Target, DUF3194 domain-containing protein from Candidatus Bathyarchaeota archaeon: MTERRTSLSALTYEELERICDIAEEAARKYIVSKVPKEGISDLTISVSLESSESLNINVDVEVRLSPIYGNVNVKELVRGSVKAAFKAVEKHLSSIRRMSHEQCGVHTKN

Starting antibody Fv, with heavy (HC) and light (LC) chains each numbered sequentially: VH: EVQLVESGGGLVQPGGSLRLSCAASGYTFRNYPIHWVRQAPGKGLEWIGGIGTNFPIKIFSPKFKGRFTISADTSKNTAYLQMNSLRAEDTAVYYCARLDKSIGYDYWGQGTLVTVSS VL: DIQMTQSPSSLSASVGDRVTITCRASSSVDSLKVHWYQQKPGKAPKLLIYSDSTLQSGVPSRFSGSRSGTDFTLTISSLQPEDFATYYCQQLYTGATFGQGTKVEIK

Nothing was measured in the laboratory; all structures and effects on binding were computed predictions.

## Mutant 1

HC P56→I replaced a CDR-H2 proline that lay against a target strand, touching S48 and forming a backbone hydrogen bond with L49. With this substitution, binding was expected to increase relative to the starting design, and the mutant became the working design. Isoleucine kept the same contacts, while LC T94 gained one with target L11. A β-branched residue may suit strand pairing better than proline, although the local contacts did not explain the gain.

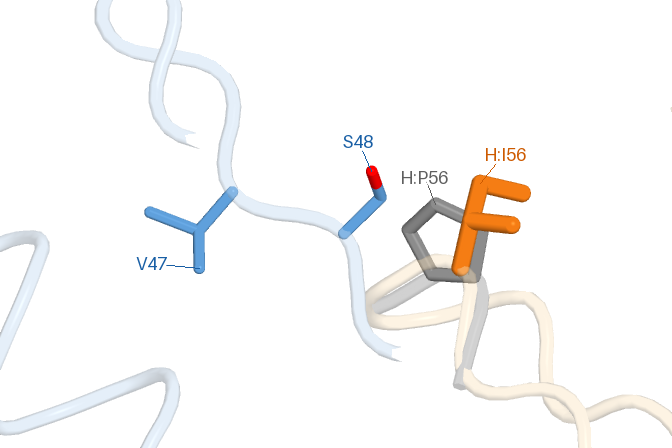
HC P56→I beside target V47 and S48, with the old side chain gray, the new one orange and target residues blue. Throughout, dashed lines are the polar contacts of just the one model drawn; the text goes by what most predictions agree on, which may be fewer bonds.

## Mutant 2

HC F55→D + LC Y93→W changed a phenylalanine resting on target C20, D21 and V47, and a CDR-L3 tyrosine touching target T12. The pair was predicted to be a large setback. The antibody could not be placed reliably on the target. Aspartate probably lost hydrophobic packing and repelled target D21, but its effect was not separated from that of tryptophan.

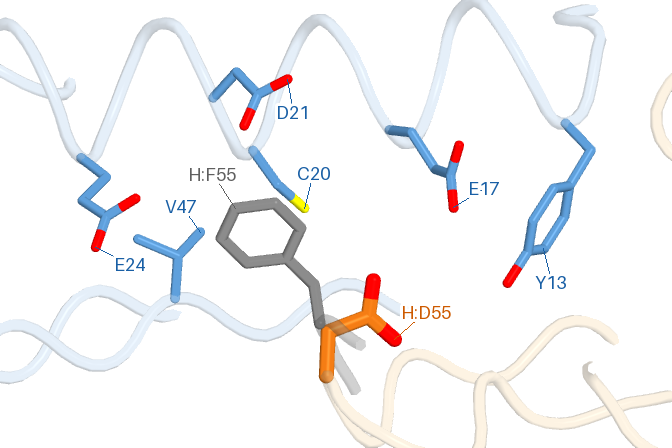
HC F55→D, overlaid on the earlier design's pose, with target Y13, E17, C20, D21, E24 and V47.

## Mutant 3

HC F55→I + I57→T + I59→T altered that phenylalanine and nearby isoleucines. HC I57 had nestled between the target's helix and strand, among Y13, L16, E17, C20 and L49, and HC I59 had touched target Y13. Should these substitutions be made, recognition was predicted to deteriorate sharply. No dependable binding arrangement emerged. Together, the smaller or more polar side chains probably covered this largely hydrophobic groove poorly.

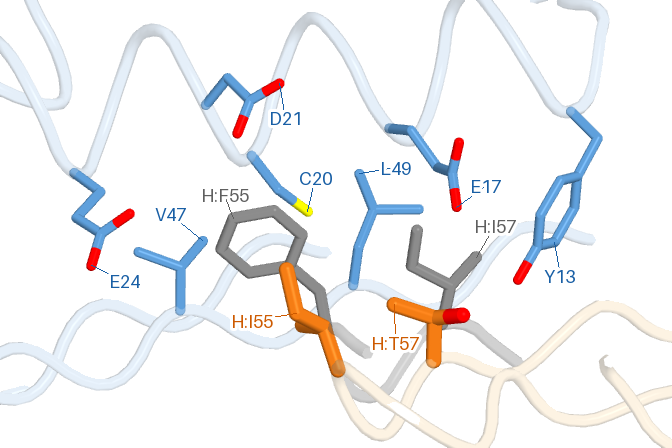
HC F55→I + I57→T, overlaid on the earlier design's pose, with target Y13, E17, C20, D21, E24, V47 and L49.

## Mutant 4

HC K58→N + LC Y93→W + LC T94→S replaced a lysine that touched target E50 and paired through its backbone with L49 and S51, and residues lying along the target's A10–T12 loop. When assessed, the mutant was predicted to underperform the working design. Asparagine preserved the lysine's contacts. Tryptophan instead met target R5, and serine hydrogen-bonded to the backbone of target S9, suggesting that the cost lay in leaving the loop.

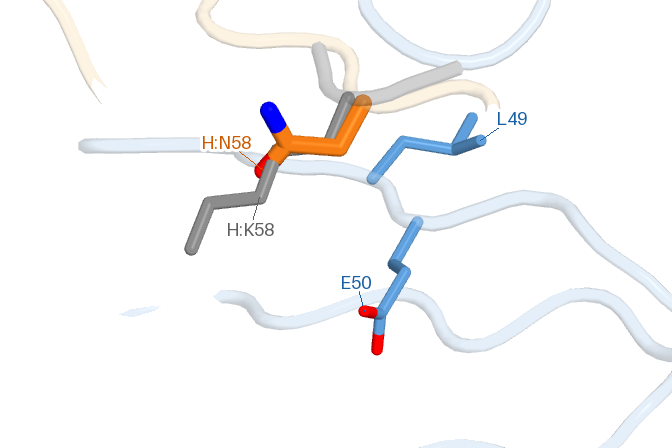
HC K58→N beside target L49 and E50.

## Mutant 5

HC I56→N + I57→V changed the residue paired with target L49 and its neighbor in the groove. The modelled interaction with the target suffered greatly, and the antibody's position became uncertain. Asparagine favors strands less than isoleucine does, and valine may have underfilled the groove; either could have contributed.

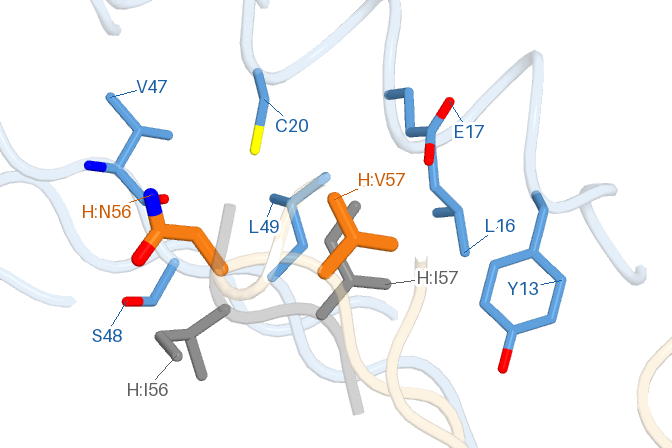
HC I56→N + I57→V with target Y13, L16, E17, C20, V47, S48 and L49.

## Mutant 6

In HC N54→R + LC S31→N + LC T94→G, only the threonine had made persistent contacts, with target A10 and L11. For this combination, predicted binding improved, and all three substitutions entered the working design.

The antibody shifted on the target. HC R54 formed salt bridges with target E17 and D21, LC G94 made a backbone hydrogen bond with target L11, and LC N31 found no lasting partner. Arginine plausibly complemented the acidic helix face, while glycine, lacking a side chain, may have let the backbones approach each other.

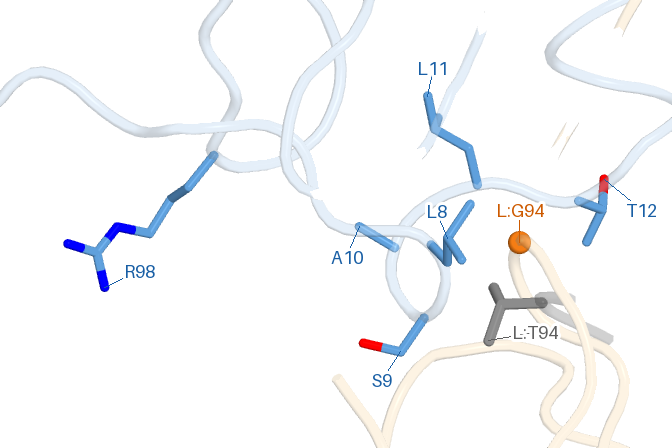
LC T94→G with target L8, S9, A10, L11, T12 and R98.

## Mutant 7

HC F55→Y added a hydroxyl to the ring that lay against target C20, D21, E24 and V47. Once it was added, binding was expected to decrease relative to the working design. Tyrosine hydrogen-bonded to target D21 and E24, but HC R54 lost its salt bridge with target E17. The new bonds may not have repaid that loss and the cost of stripping water from polar groups.

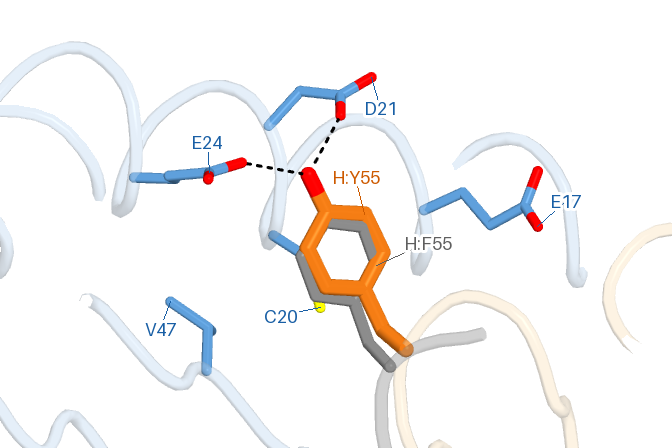
HC F55→Y with target E17, C20, D21, E24 and V47.

## Mutant 8

HC K58→T + LC Y93→H replaced the strand-pairing lysine and a tyrosine now resting on target A10 and T12. The prediction was a major setback. Threonine retained the backbone bonds, but histidine only grazed the loop. Hydrogen bonds from LC G94 to target L11 and from HC K65 to target S52 disappeared. A loosened hold on the loop was a plausible cause, despite added HC contacts with target Y13 and E17.

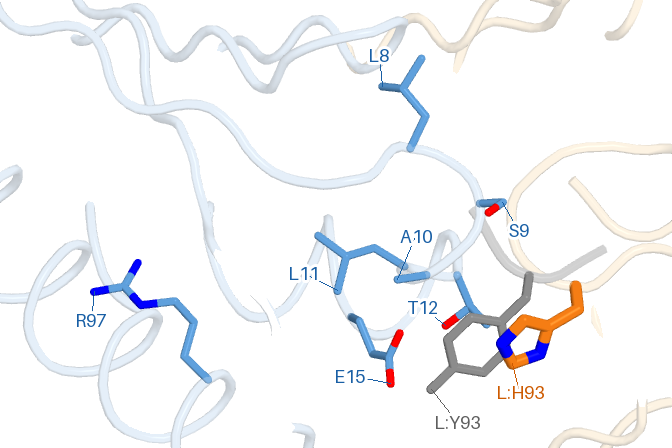
LC Y93→H with target L8, S9, A10, L11, T12, E15 and R97.

## Mutant 9

LC V29→L + Y93→V changed a CDR-L1 valine with no stable target contact and the same tyrosine on target A10 and T12. Should both be made, recognition was predicted to improve, and this mutant became the working design.

LC V93 settled against target A10 and L11, while LC L29 brushed target A10 and H107. Elsewhere, LC N31 gained a hydrogen bond to target E15, and HC K101 a salt bridge with target E17. The compact, nonpolar valine may have seated the loop better, although neither substitution was tried alone.

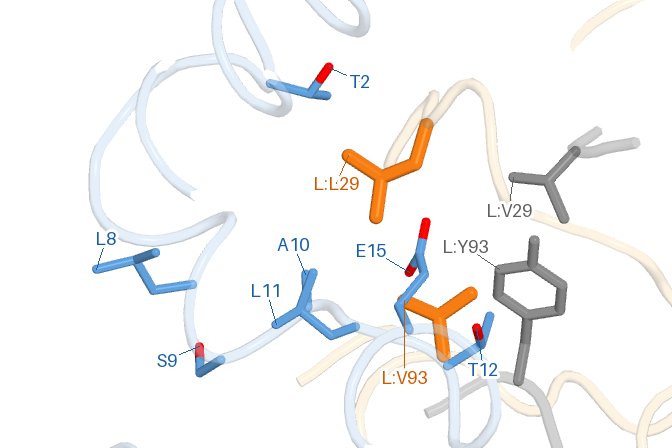
LC V29→L + Y93→V with target T2, L8, S9, A10, L11, T12 and E15.

## Mutant 10

HC I57→D introduced a charge where isoleucine had contacted target Y13, L16, E17, C20 and L49. On assessment, the mutant was predicted to fall far short of the working design. No trustworthy bound structure was obtained. A carboxylate would likely be costly to bury in this groove, particularly beside target E17.

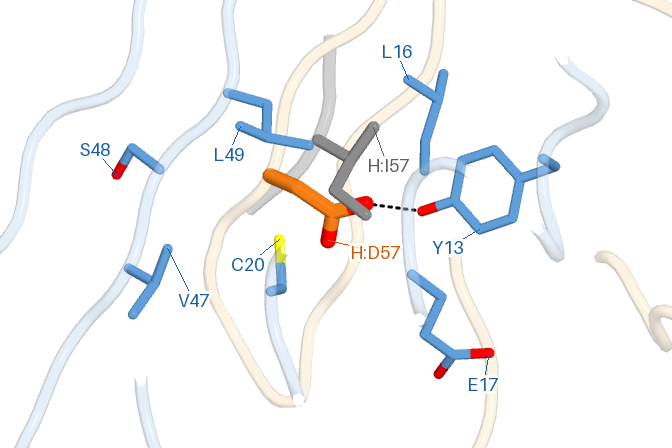
HC I57→D with target Y13, L16, E17, C20, V47, S48 and L49.

## Mutant 11

HC G52→T + R54→Q replaced a glycine lightly touching target Y13 and the arginine bridging target E17 and D21. The computed interaction suffered severely. Threonine and HC H35 both pressed against target Y13, but glutamine held no consistent contact. Loss of the salt bridges was a likely cause, possibly compounded by added bulk at HC position 52.

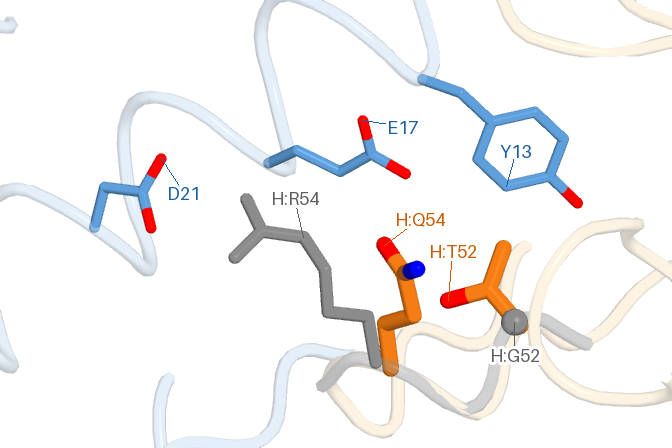
HC G52→T + R54→Q with target Y13, E17 and D21.

## Mutant 12

HC P33→M + HC I57→T + LC D30→T altered a proline on target Y13, the groove-filling isoleucine and an aspartate against target Q103. In this case, predicted binding suffered heavily. Methionine maintained the proline's contact, but HC T57 reached only target Y13, and LC T30 disengaged. The vacated groove seemed the likeliest explanation, in line with the other replacements of HC I57.

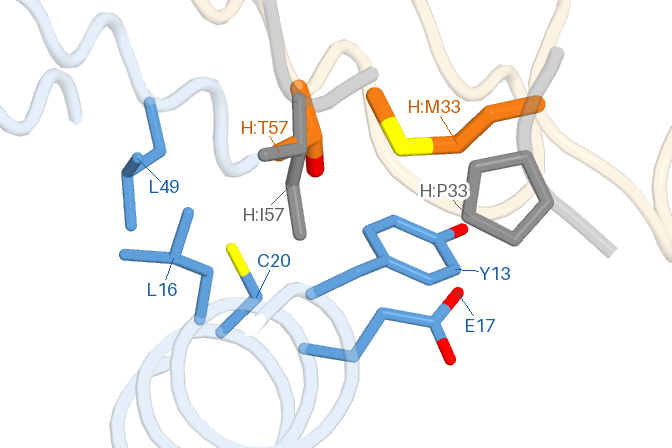
HC P33→M + I57→T with target Y13, L16, E17, C20 and L49.

## Mutant 13

LC G94→T restored the starting residue where glycine had bonded to the backbone of target L11. With this reversion, binding was expected to decrease greatly. The bond was lost and threonine only skimmed target A10, while LC V93 released A10 and LC N31 lost its bond to target E15. This single substitution isolated the value of glycine and suggested that a side chain here obstructed close approach to the loop.

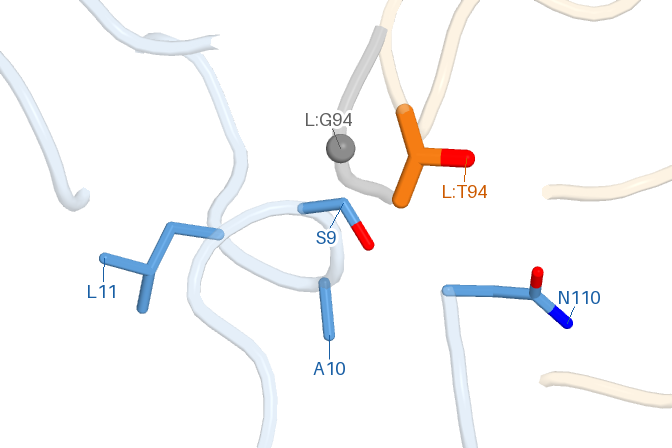
LC G94→T with target S9, A10, L11 and N110.

## Mutant 14

HC F55→R + LC L29→V + LC D30→S replaced the ring spanning target E17, C20, D21, E24 and V47, the leucine near target A10 and H107, and the aspartate on target Q103. The set was likely a large setback for modelled binding. Arginine formed salt bridges with target D21 and E24 but no longer reached V47, and both LC positions lost contact. Charge pairing apparently could not offset the combined losses in packing.

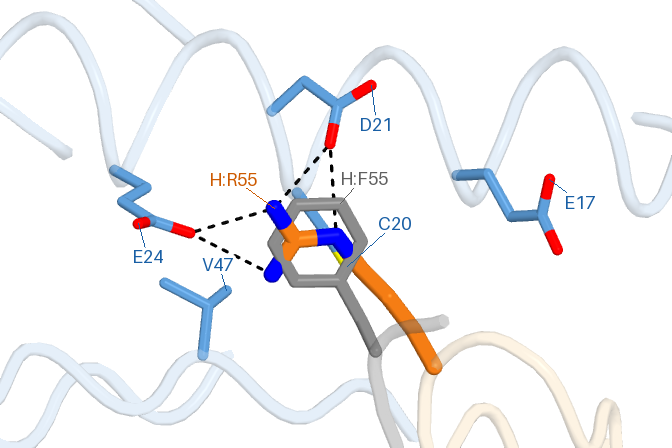
HC F55→R with target E17, C20, D21, E24 and V47.

## Mutant 15

HC G52→R + HC F55→V + LC L29→R changed the glycine beside target Y13, the ring spanning helix and strand, and the leucine grazing target A10 and H107. Should all be made, recognition was predicted to deteriorate drastically.

The antibody moved, forming salt bridges from HC R52 to target E17 and from LC R29 to target E15. However, HC R54 lost its own bridge to E17, and HC V55 made only glancing contact with target E24. The new charges probably did not compensate for these losses.

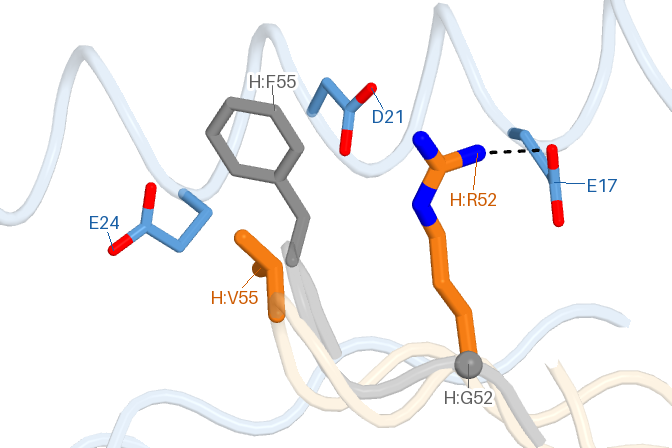
HC G52→R + F55→V, with the old binder overlaid on the new pose, beside target E17, D21 and E24.

## Mutant 16

HC G52→R + LC G95→N added side chains to glycines in faint contact with target Y13 and L11, respectively. Once assessed, the mutant was predicted to underperform the working design by a wide margin. HC R52 formed a salt bridge with target E17 while HC K101 lost its own. LC N95 scarcely reached target S9, and LC V93 left target L11. The mutant seemed merely to exchange salt bridges while disturbing the fit at the loop.

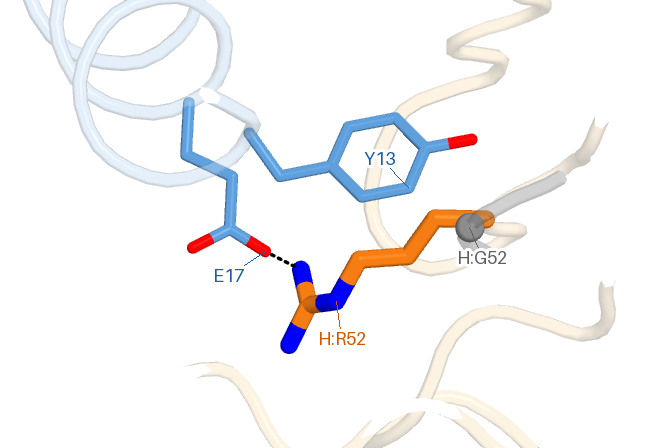
HC G52→R with target Y13 and E17.

## Final design and target preferences

Mutant 9 was the best design overall, with predicted binding far better than at the start. It carried HC N54→R + P56→I and LC V29→L + S31→N + Y93→V + T94→G.

Final sequence: VH: EVQLVESGGGLVQPGGSLRLSCAASGYTFRNYPIHWVRQAPGKGLEWIGGIGTRFIIKIFSPKFKGRFTISADTSKNTAYLQMNSLRAEDTAVYYCARLDKSIGYDYWGQGTLVTVSS VL: DIQMTQSPSSLSASVGDRVTITCRASSSLDNLKVHWYQQKPGKAPKLLIYSDSTLQSGVPSRFSGSRSGTDFTLTISSLQPEDFATYYCQQLVGGATFGQGTKVEIK

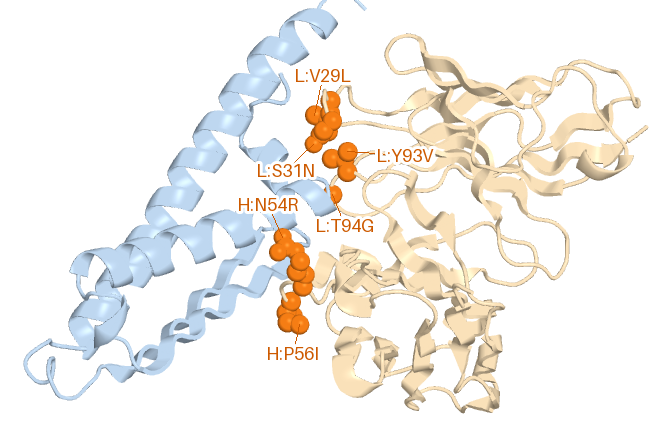
The final complex, with the target pale blue, the binder pale orange and side chains differing from the start as orange spheres.

The predictions favored hydrophobic coverage of the groove between the target's helix and strand, by isoleucine at HC 57 and phenylalanine at HC 55. Alongside it, the backbones of HC I56, K58 and F60 paired with target L49 and S51, with isoleucine preferred to proline at HC 56. Positive side chains at the rim, HC R54 and K101, met the acidic helix. At the target's A10–T12 loop, the predictions favored glycine at LC 94. Valine at LC 93 and asparagine at LC 31 also fitted there, although their contributions were not isolated.

The predictions argued against a negative charge at HC 57, an added hydroxyl at HC 55 and threonine at LC 94. On the weaker evidence of combined substitutions, they also disfavored smaller or more polar residues at HC 55 and 57, loss of HC R54, replacement of HC G52, and tryptophan or histidine at LC 93. New hydrogen bonds and salt bridges were generally not favored when they came at the expense of existing packing or charge pairs.